Side-chain substitutions in a nanobody designed against thioredoxin

The target is thioredoxin from Pseudomonadota.

Target sequence: MADEIVLHVTEANYEDTVVKCDKPVLLAIGAPWCIDCKRIEPMFMEYAQKYHDKIQFAHCDFDTEAGLNTKFRVRHIPTLLLIRKGEILDTLVEPKKVEAFDEFVQKALKEI

Starting nanobody: EVQLVESGGGVVQPGGSLRLSCAASGFTVSSSSNYWYRQAAGIERELIASITIDGIIRYVDSVKGRFTISRDNSENTMYLQMNSLRAEDTGLYYCAAAVPRGGSAELYWGQGTLVTVSS

Computed backbone of the complex, before any changes:
């Protein structure tokens, strides 16, 4: 995974990387044992390559960063969060189709 | 239906010990990631210990060396052994589990059990 394009978010760096980010943040919450999380990864990477100058794409591990689960109010994985200026603006739970993910990215583009 | 039921909370003196239990139904504890969180008055719920689905155990620094997370597959139960308890350990303790479901996963919570550490 290109480190510069998709940011790895932890409890320690959340404030500096997400809250203080100058761009809309599209945060994927998942785990390596989660089959659907792995299934969306190629699509997530494709959009990250295309829109990284306008949207900060990021990933957070549900297990190792479980302290953030209550902050995000995450009850399902995979879950995508649209965050701007530290506020969660929208949530996409368990995306099933490319179209739903594309619509979510288009929402993020409107928050530039 | 998935349920998690905590028990074992109570009042204990500083330096004392308690063992919390979390009985699971509707899923197998060894096939999930398991967590203990706690919530003190006026503070947000915080993670204190976890076992990932692959068996990796983690603790936050404030409990490391004093608390032990474990599970017993024959009883389908998670445990938190709490030793050398301090007043700041007072709070409502929640177990939680991330349970795989059809390729995705869902986080379930117990109702909480109260631990009071006071002299």
């Amino acid at each position: 995974m290109a480190d510069e394009i998709v940011l790895h978010v932890t409890e320690a760096n959340y404030e500096d990387t997400v809250v203080k980010c100058d761009k809309p943040v599209l945060l994927a919450i998942g785990a390596p044992w989660c089959i659907d999380c792995k299934r969306i990864e190629p699509m997530f990477m494709e959009y990250a390559q295309k829109y990284h100058d306008k949207i900060q794409f990021a990933h957070c591990d549900f297990d190792t960063e479980a302290g953030l689960n209550t902050k995000f109010r995450v009850r399902h994985i995979p879950t995508l969060l649209l965050i701007r200026k530290g506020e969660i603006l929208d949530t996409l739970v368990e995306p099933k189709k490319v179209e739903a993910f594309d619509e979510f990215v288009q929402k993020a583009l409107k928050e530039i | 239906e998935v349920q998690l039921v905590e028990s074992g909370g109570g009042v204990v003196q500083p330096g004392g010990s308690l063992r919390l239990s979390c009985a699971a139904s509707g899923f197998t504890v060894s096939s999930s990631s398991n967590y203990w969180y706690r919530q003190a008055a006026g503070i947000e719920r915080e993670l204190i210990a976890s076992i990932t689905i692959d068996g990796i155990i983690r603790y936050v620094d404030s409990v490391k060396g004093r608390f032990t997370i474990s599970r017993d597959n024959s009883e389908n139960t998670m445990y938190l052994q709490m030793n050398s308890l301090r007043a700041e350990d007072t709070g409502l303790y929640y177990c939680a589990a991330a349970v795989p479901r059809g390729g995705s996963a869902e986080l379930y919570w117990g109702q909480g059990t109260l631990v009071t550490v006071s002299s």

All structures and binding outcomes described here come from a model that predicts structure, and none has been measured.

The first variant carries S104I, in the nanobody's CDR3 loop (numbering is sequential along each chain, with no antibody scheme). The serine lies against target E94 and hydrogen bonds to it. The variant scores far below the starting design, which remains the incumbent, meaning the best design so far and the basis for the next substitution. The model cannot place the altered nanobody with confidence, so its contacts are unknown. A branched, nonpolar side chain is probably a poor fit beside an acidic residue.

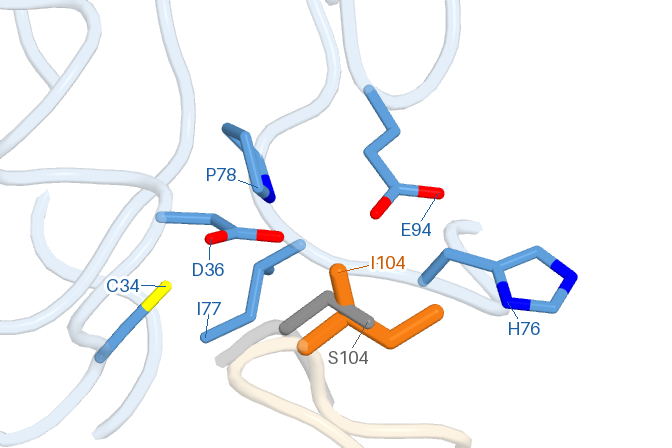
S104I near target D36, I77, P78 and E94, with the old side chain in gray, the new one in orange and target residues in blue. In every panel, a dashed line is a polar contact in that particular model; only those that persist from model to model count as bonds in the text.

I56T changes a CDR2 isoleucine that has no consistent contact with the target. The prediction puts this variant about level with the incumbent, and it is not kept. Threonine finds no partner either, although binder A98 loses touch with target W33. Position 56 seems too far from the target for its polarity to matter much.

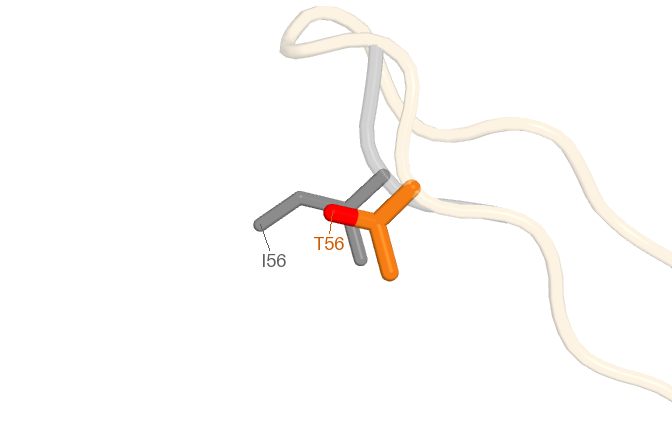
I56T, with no target residue close enough to be drawn.

S104G removes the serine side chain that meets target E94. It scores about the same as the incumbent, so serine stays. The contacts with E94 disappear, and the glycine backbone forms a hydrogen bond to target D36. Either the new bond offsets the old one or the serine contributes little. The earlier result with isoleucine therefore more likely reflects added bulk than a missing hydroxyl.

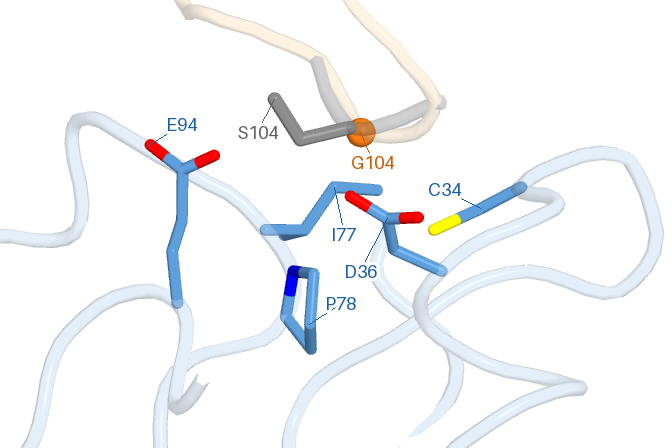
S104G with target C34, D36, I77, P78 and E94.

In CDR1, Y35E replaces a tyrosine that hydrogen bonds to target D63 and rests against target A66. The substitution is predicted to destabilize the complex greatly and is dropped. No reliable binding arrangement emerges. A plausible explanation is that glutamate gives up the broad surface of the aromatic ring while bringing a negative charge close to the negative D63.

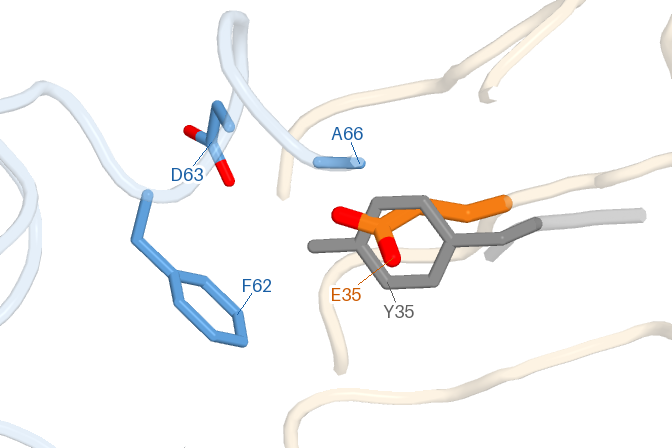
Y35E with target F62, D63 and A66.

E106N alters a CDR3 glutamate that lies against target H76. The variant comes out neither ahead nor behind in the prediction, and the incumbent stands. Asparagine hydrogen bonds to H76, as does the backbone of binder A105, and binder R58 gains a bond to the backbone of target T64. Meanwhile, packing is lost between binder A98 and target W33, and between binder S104 and target E94. Extra hydrogen bonds need not bring a net gain, perhaps because the lost packing cancels them here.

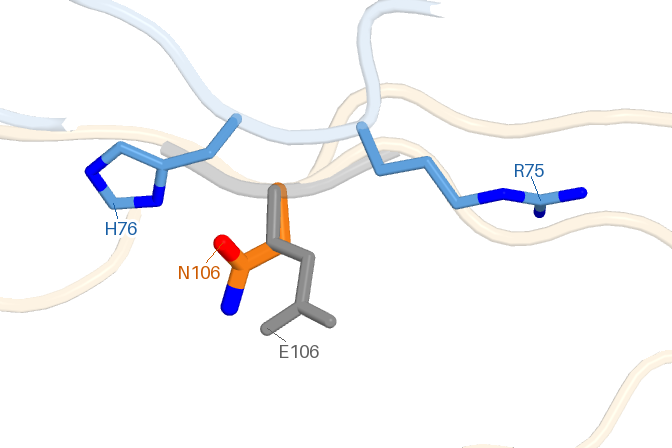
E106N beside target R75 and H76.

T52E substitutes the CDR2 threonine that touches target D63. This variant falls far behind in the prediction and is discarded. Its placement on the target is uncertain, but the chemistry suggests a cause: glutamate is longer than threonine and carries a carboxylate toward the carboxylate of D63, inviting both crowding and repulsion.

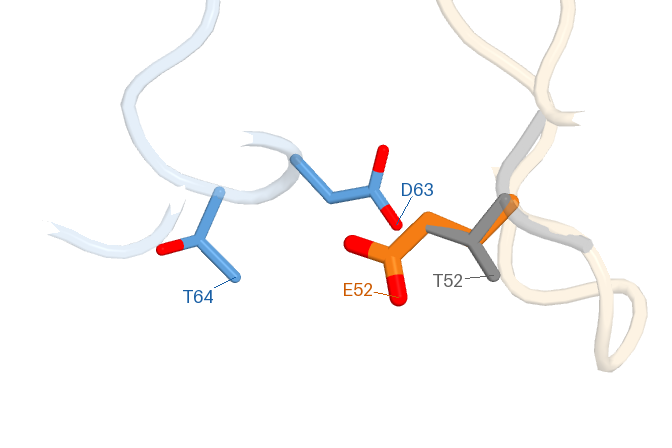
T52E laid onto the earlier design's pose, with target D63 and T64.

A105Q changes a CDR3 alanine that nestles against target W33 and I77 while its backbone hydrogen bonds to the backbone of I77. The variant scores far below the incumbent, which keeps its alanine. The model settles on no dependable complex. A long, polar side chain may simply not fit where a methyl group meets a tryptophan and an isoleucine.

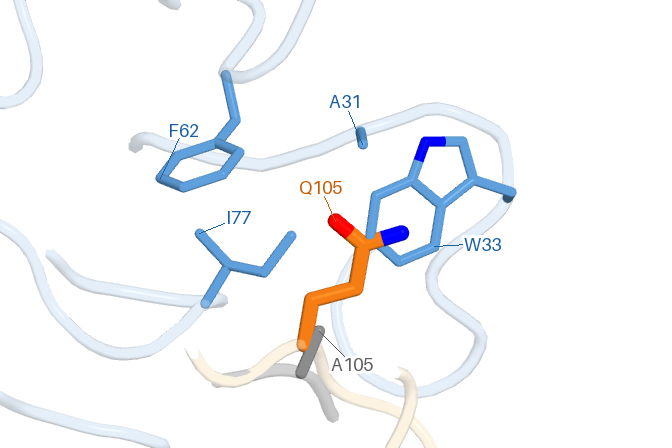
A105Q laid onto the earlier design's pose, with target A31, W33, F62 and I77.

A105L puts leucine in place of the same alanine, next to target W33 and I77. A large destabilization is predicted, and the substitution is not retained. Again there is no trustworthy structure from which to read contacts. Leucine matches the nonpolar character of these neighbours, so size looks like a better explanation than polarity alone.

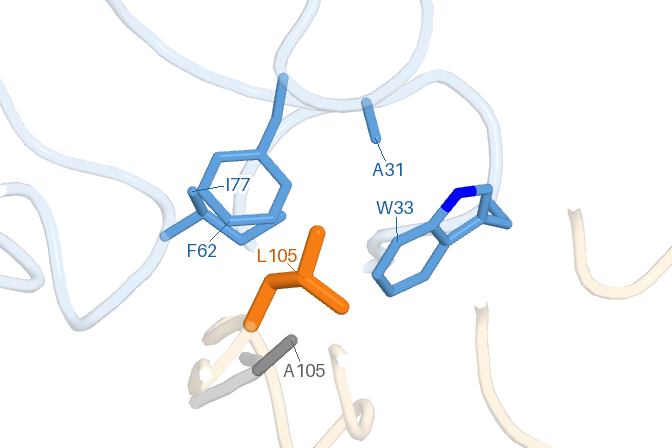
A105L laid onto the earlier design's pose, among target A31, W33, F62 and I77.

A105S adds just a hydroxyl to the methyl group that touches target W33 and I77. It comes out far behind in the prediction, leaving the incumbent unchanged. The binding arrangement is once more uncertain. The site may be too tight even for one extra oxygen, and a hydroxyl shielded from water without a bonding partner would add to the cost.

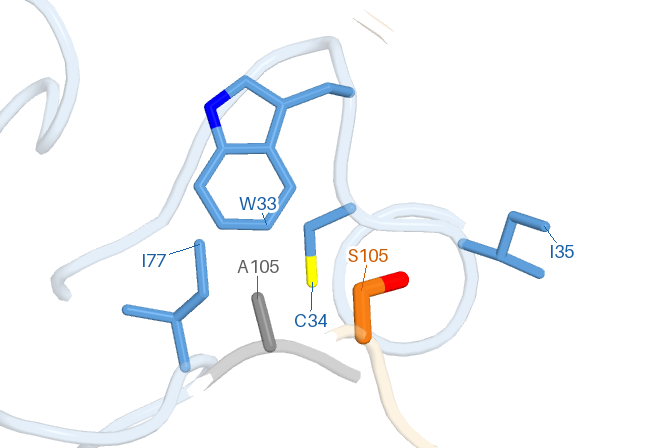
A105S with target W33, C34, I35 and I77.

G103Y gives an aromatic side chain to a CDR3 glycine whose backbone hydrogen bonds to the backbones of target I35 and D36. The variant scores far below the incumbent and is set aside. The backbone bonds survive and tyrosine adds contact with both target residues, while binder S104 no longer lies against target E94. These contacts do not explain so large a drop. One possibility is that the loop needs a backbone shape that glycine adopts more easily than other residues.

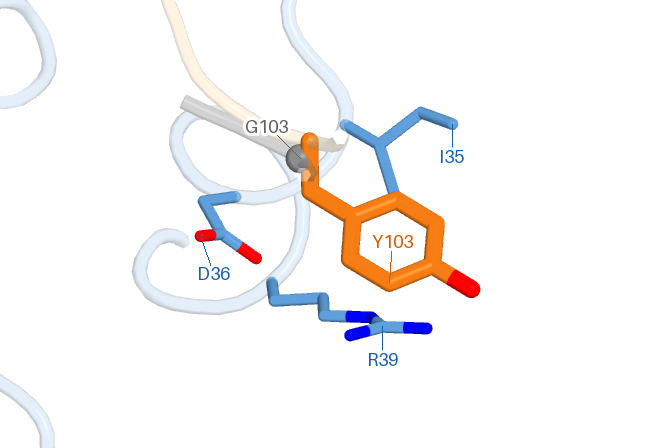
G103Y with target I35, D36 and R39.

A105Y returns to the alanine beside target W33 and I77 and replaces it with tyrosine. The substitution is predicted to destabilize the complex severely, and alanine remains. The model offers no convincing placement for the nanobody. An aromatic ring probably needs far more room than is available while the loop's backbone stays paired with target I77.

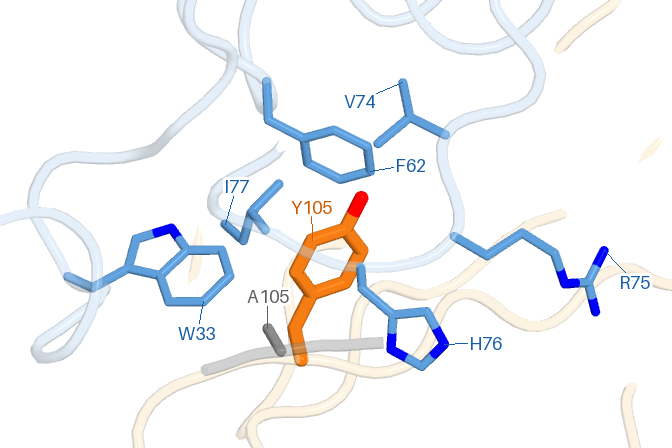
A105Y with target W33, F62, V74, R75, H76 and I77.

T52H exchanges the threonine beside target D63 for histidine. The prediction places it behind the incumbent, so threonine stays. Histidine reaches both D63 and target T64, but binder A98 loses its contact with target W33. The larger side chain may nudge the nanobody out of position. Crowding would fit both substitutions at position 52, with charge repulsion perhaps accounting for the greater penalty on glutamate.

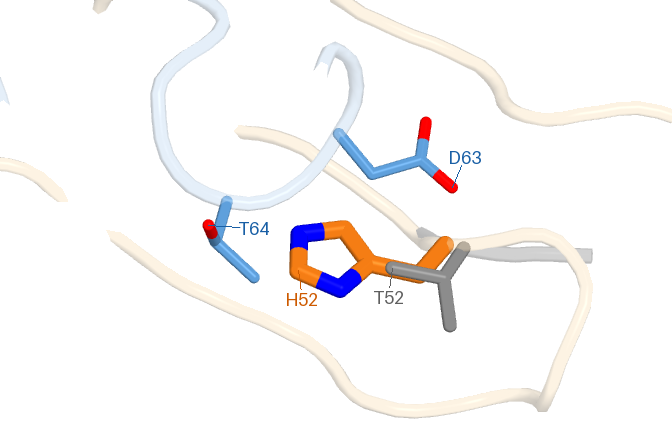
T52H beside target D63 and T64.

G103H puts histidine at the glycine that pairs with the backbones of target I35 and D36. The variant scores below the incumbent and is not kept, though the drop is smaller than with tyrosine. Histidine preserves the backbone bonds and leans against both residues. Elsewhere, packing is lost between binder A98 and target W33, and between binder S104 and target E94. Both rings tried here add contact yet score lower, which suggests that the shape glycine allows the loop is worth more than extra surface.

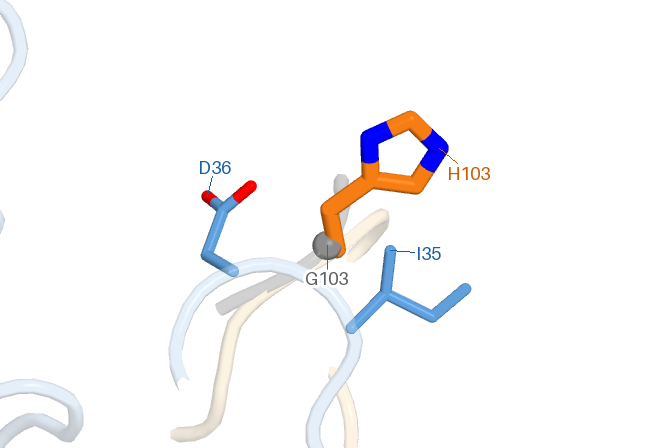
G103H with target I35 and D36.

D54L replaces a CDR2 aspartate that has no lasting contact with the target. It comes out behind in the prediction, and the incumbent stands. Leucine reaches target W33, a new nonpolar contact that does not account for the decline. Aspartate often supports tight turns, so the cost may lie within the nanobody's own loop.

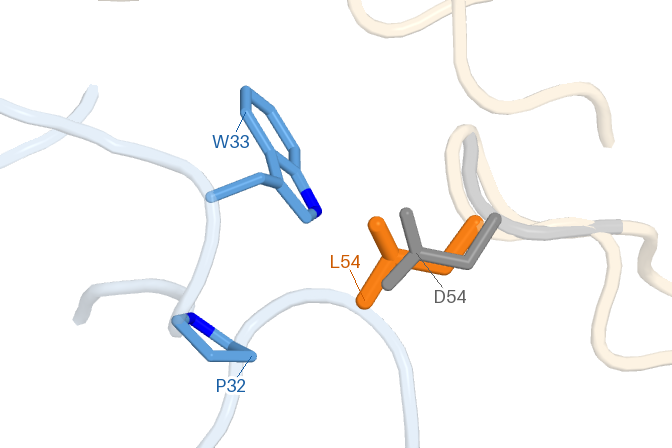
D54L near target P32 and W33.

A105K introduces lysine where alanine meets target W33 and I77. This variant scores far below the incumbent and is dropped. Its modelled complex is too uncertain to interpret. Lysine presumably runs into the same shortage of space as the other larger residues, with the added burden of a charge in nonpolar surroundings.

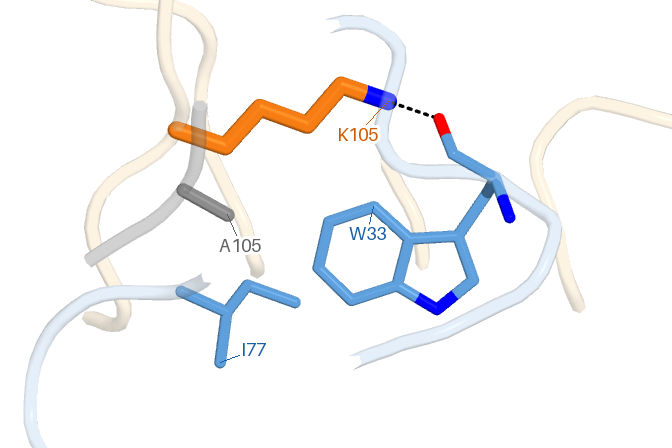
A105K with target W33 and I77.

A105G takes away the methyl group that touches target W33 and I77. The substitution is predicted to stabilize the complex, and this variant becomes the incumbent. Glycine keeps the backbone hydrogen bonding with I77 but gives up the side-chain contacts. Binder T52 also stops resting against target D63, and binder S104 against target E94. Contacts alone do not explain the gain, but since every larger residue tried here scores far lower, even alanine may be a tight fit. Glycine could let the two backbones pair with less strain.

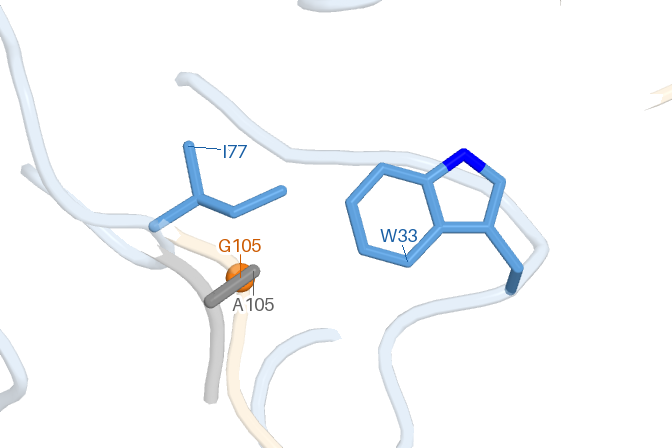
A105G with target W33 and I77.

S104G is now made in the incumbent carrying G105, where the serine only grazes target W33, C34, D36, I77, P78 and E94. The prediction is essentially unchanged, so serine is retained. As before, the glycine backbone hydrogen bonds to target D36. Any benefit from that bond may be offset by the flexibility of three consecutive glycines.

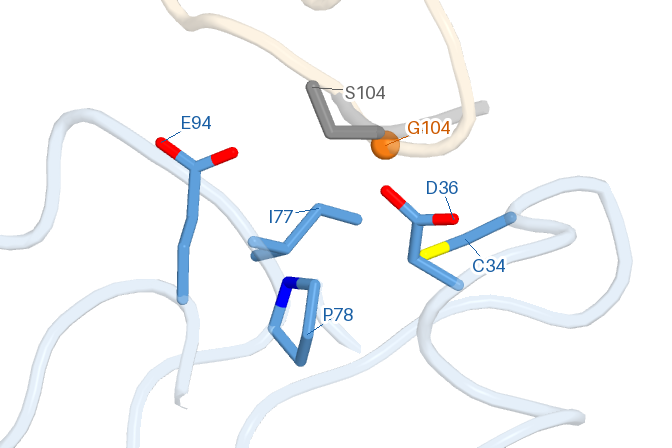
S104G near target C34, D36, I77, P78 and E94.

A98M lengthens a CDR3 alanine that sits against target W33 and F62. The variant comes out ahead in the prediction and takes over as the incumbent, carrying both M98 and G105. Methionine keeps the contacts with the two aromatic residues and extends to target I77. Binder Y35 now touches target F62 and binder T52 regains target D63, while binder R45 no longer lies against target T70. The flexible, nonpolar side chain probably fills this hydrophobic patch more completely. It may use room freed by A105G, but A98M is not tested without that substitution.

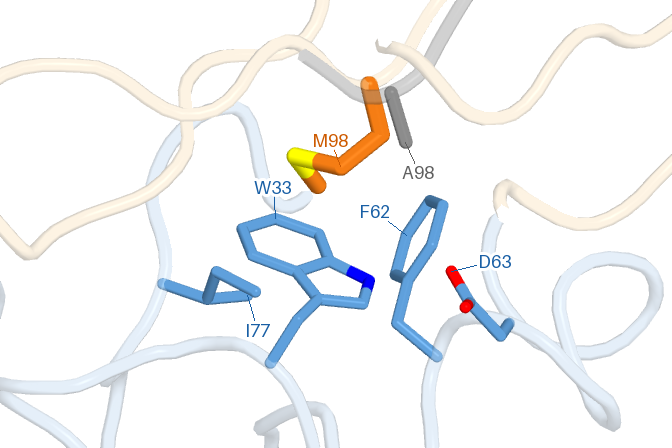
A98M with target W33, F62, D63 and I77.

With M98 and G105 in place, S104G again removes a serine that makes only glancing contact with target W33, C34, D36, I77, P78 and E94. The variant scores level with the incumbent and is not adopted. The backbone hydrogen bond to target D36 appears once more. The same outcome in three backgrounds suggests that serine and glycine serve about equally well here.

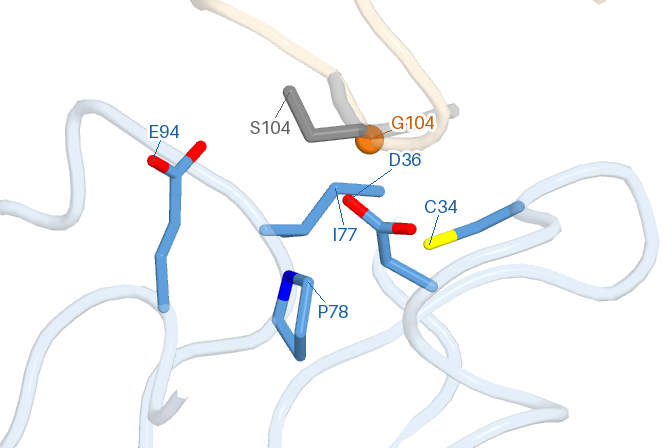
S104G alongside target C34, D36, I77, P78 and E94.

The best design overall is the starting nanobody with A98M and A105G. It scores far above the start, and its interface is predicted with confidence.

Final nanobody: EVQLVESGGGVVQPGGSLRLSCAASGFTVSSSSNYWYRQAAGIERELIASITIDGIIRYVDSVKGRFTISRDNSENTMYLQMNSLRAEDTGLYYCAAMVPRGGSGELYWGQGTLVTVSS

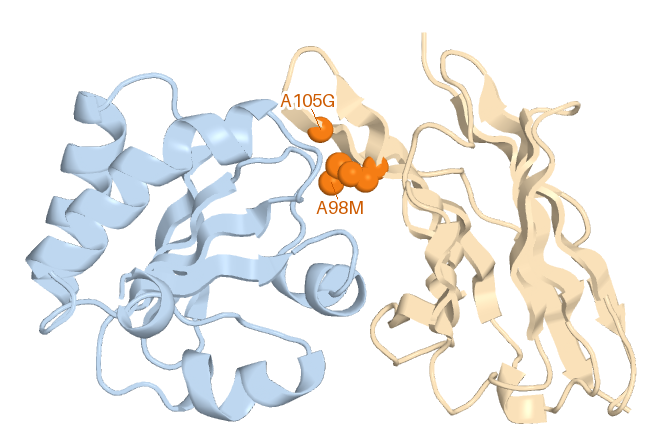
The whole final complex, with the target in pale blue, the nanobody in pale orange and the substitutions A98M and A105G as orange spheres.

Against this target, the predictions favor a binder that covers the hydrophobic patch of target W33, F62 and I77 while pairing its own backbone with the target's. CDR3 does much of both. Binder G103 hydrogen bonds to the backbones of target I35 and D36, binder G105 to that of target I77, and binder L107 to that of target R75. Glycine is the preferred residue among those tried at 103 and 105. Nonpolar bulk is favored instead at binder position 98, where methionine reaches all three residues of the patch. Binder I53, P100 and L107 also cover parts of that patch, though they are never varied.

Around target D63, the predictions favor keeping the binder's aromatic Y35 and compact, uncharged T52, with binder S33 supplying a hydrogen bond. The framework residues Y37 and L47 extend the modelled interface onto the target helix bearing A66, G67 and T70, but their importance is untested. There is some freedom at binder position 104 (serine or glycine), 106 (glutamate or asparagine) and 56 (isoleucine or threonine).

The predictions disfavor anything larger than alanine at binder position 105, rings at 103, isoleucine at 104, histidine at 52, leucine at 54, and glutamate at 35 or 52, close to the target's acidic D63. They reward a longer side chain where the hydrophobic patch appears to have room for it, and the smallest possible one at 103 and 105, where the backbones meet.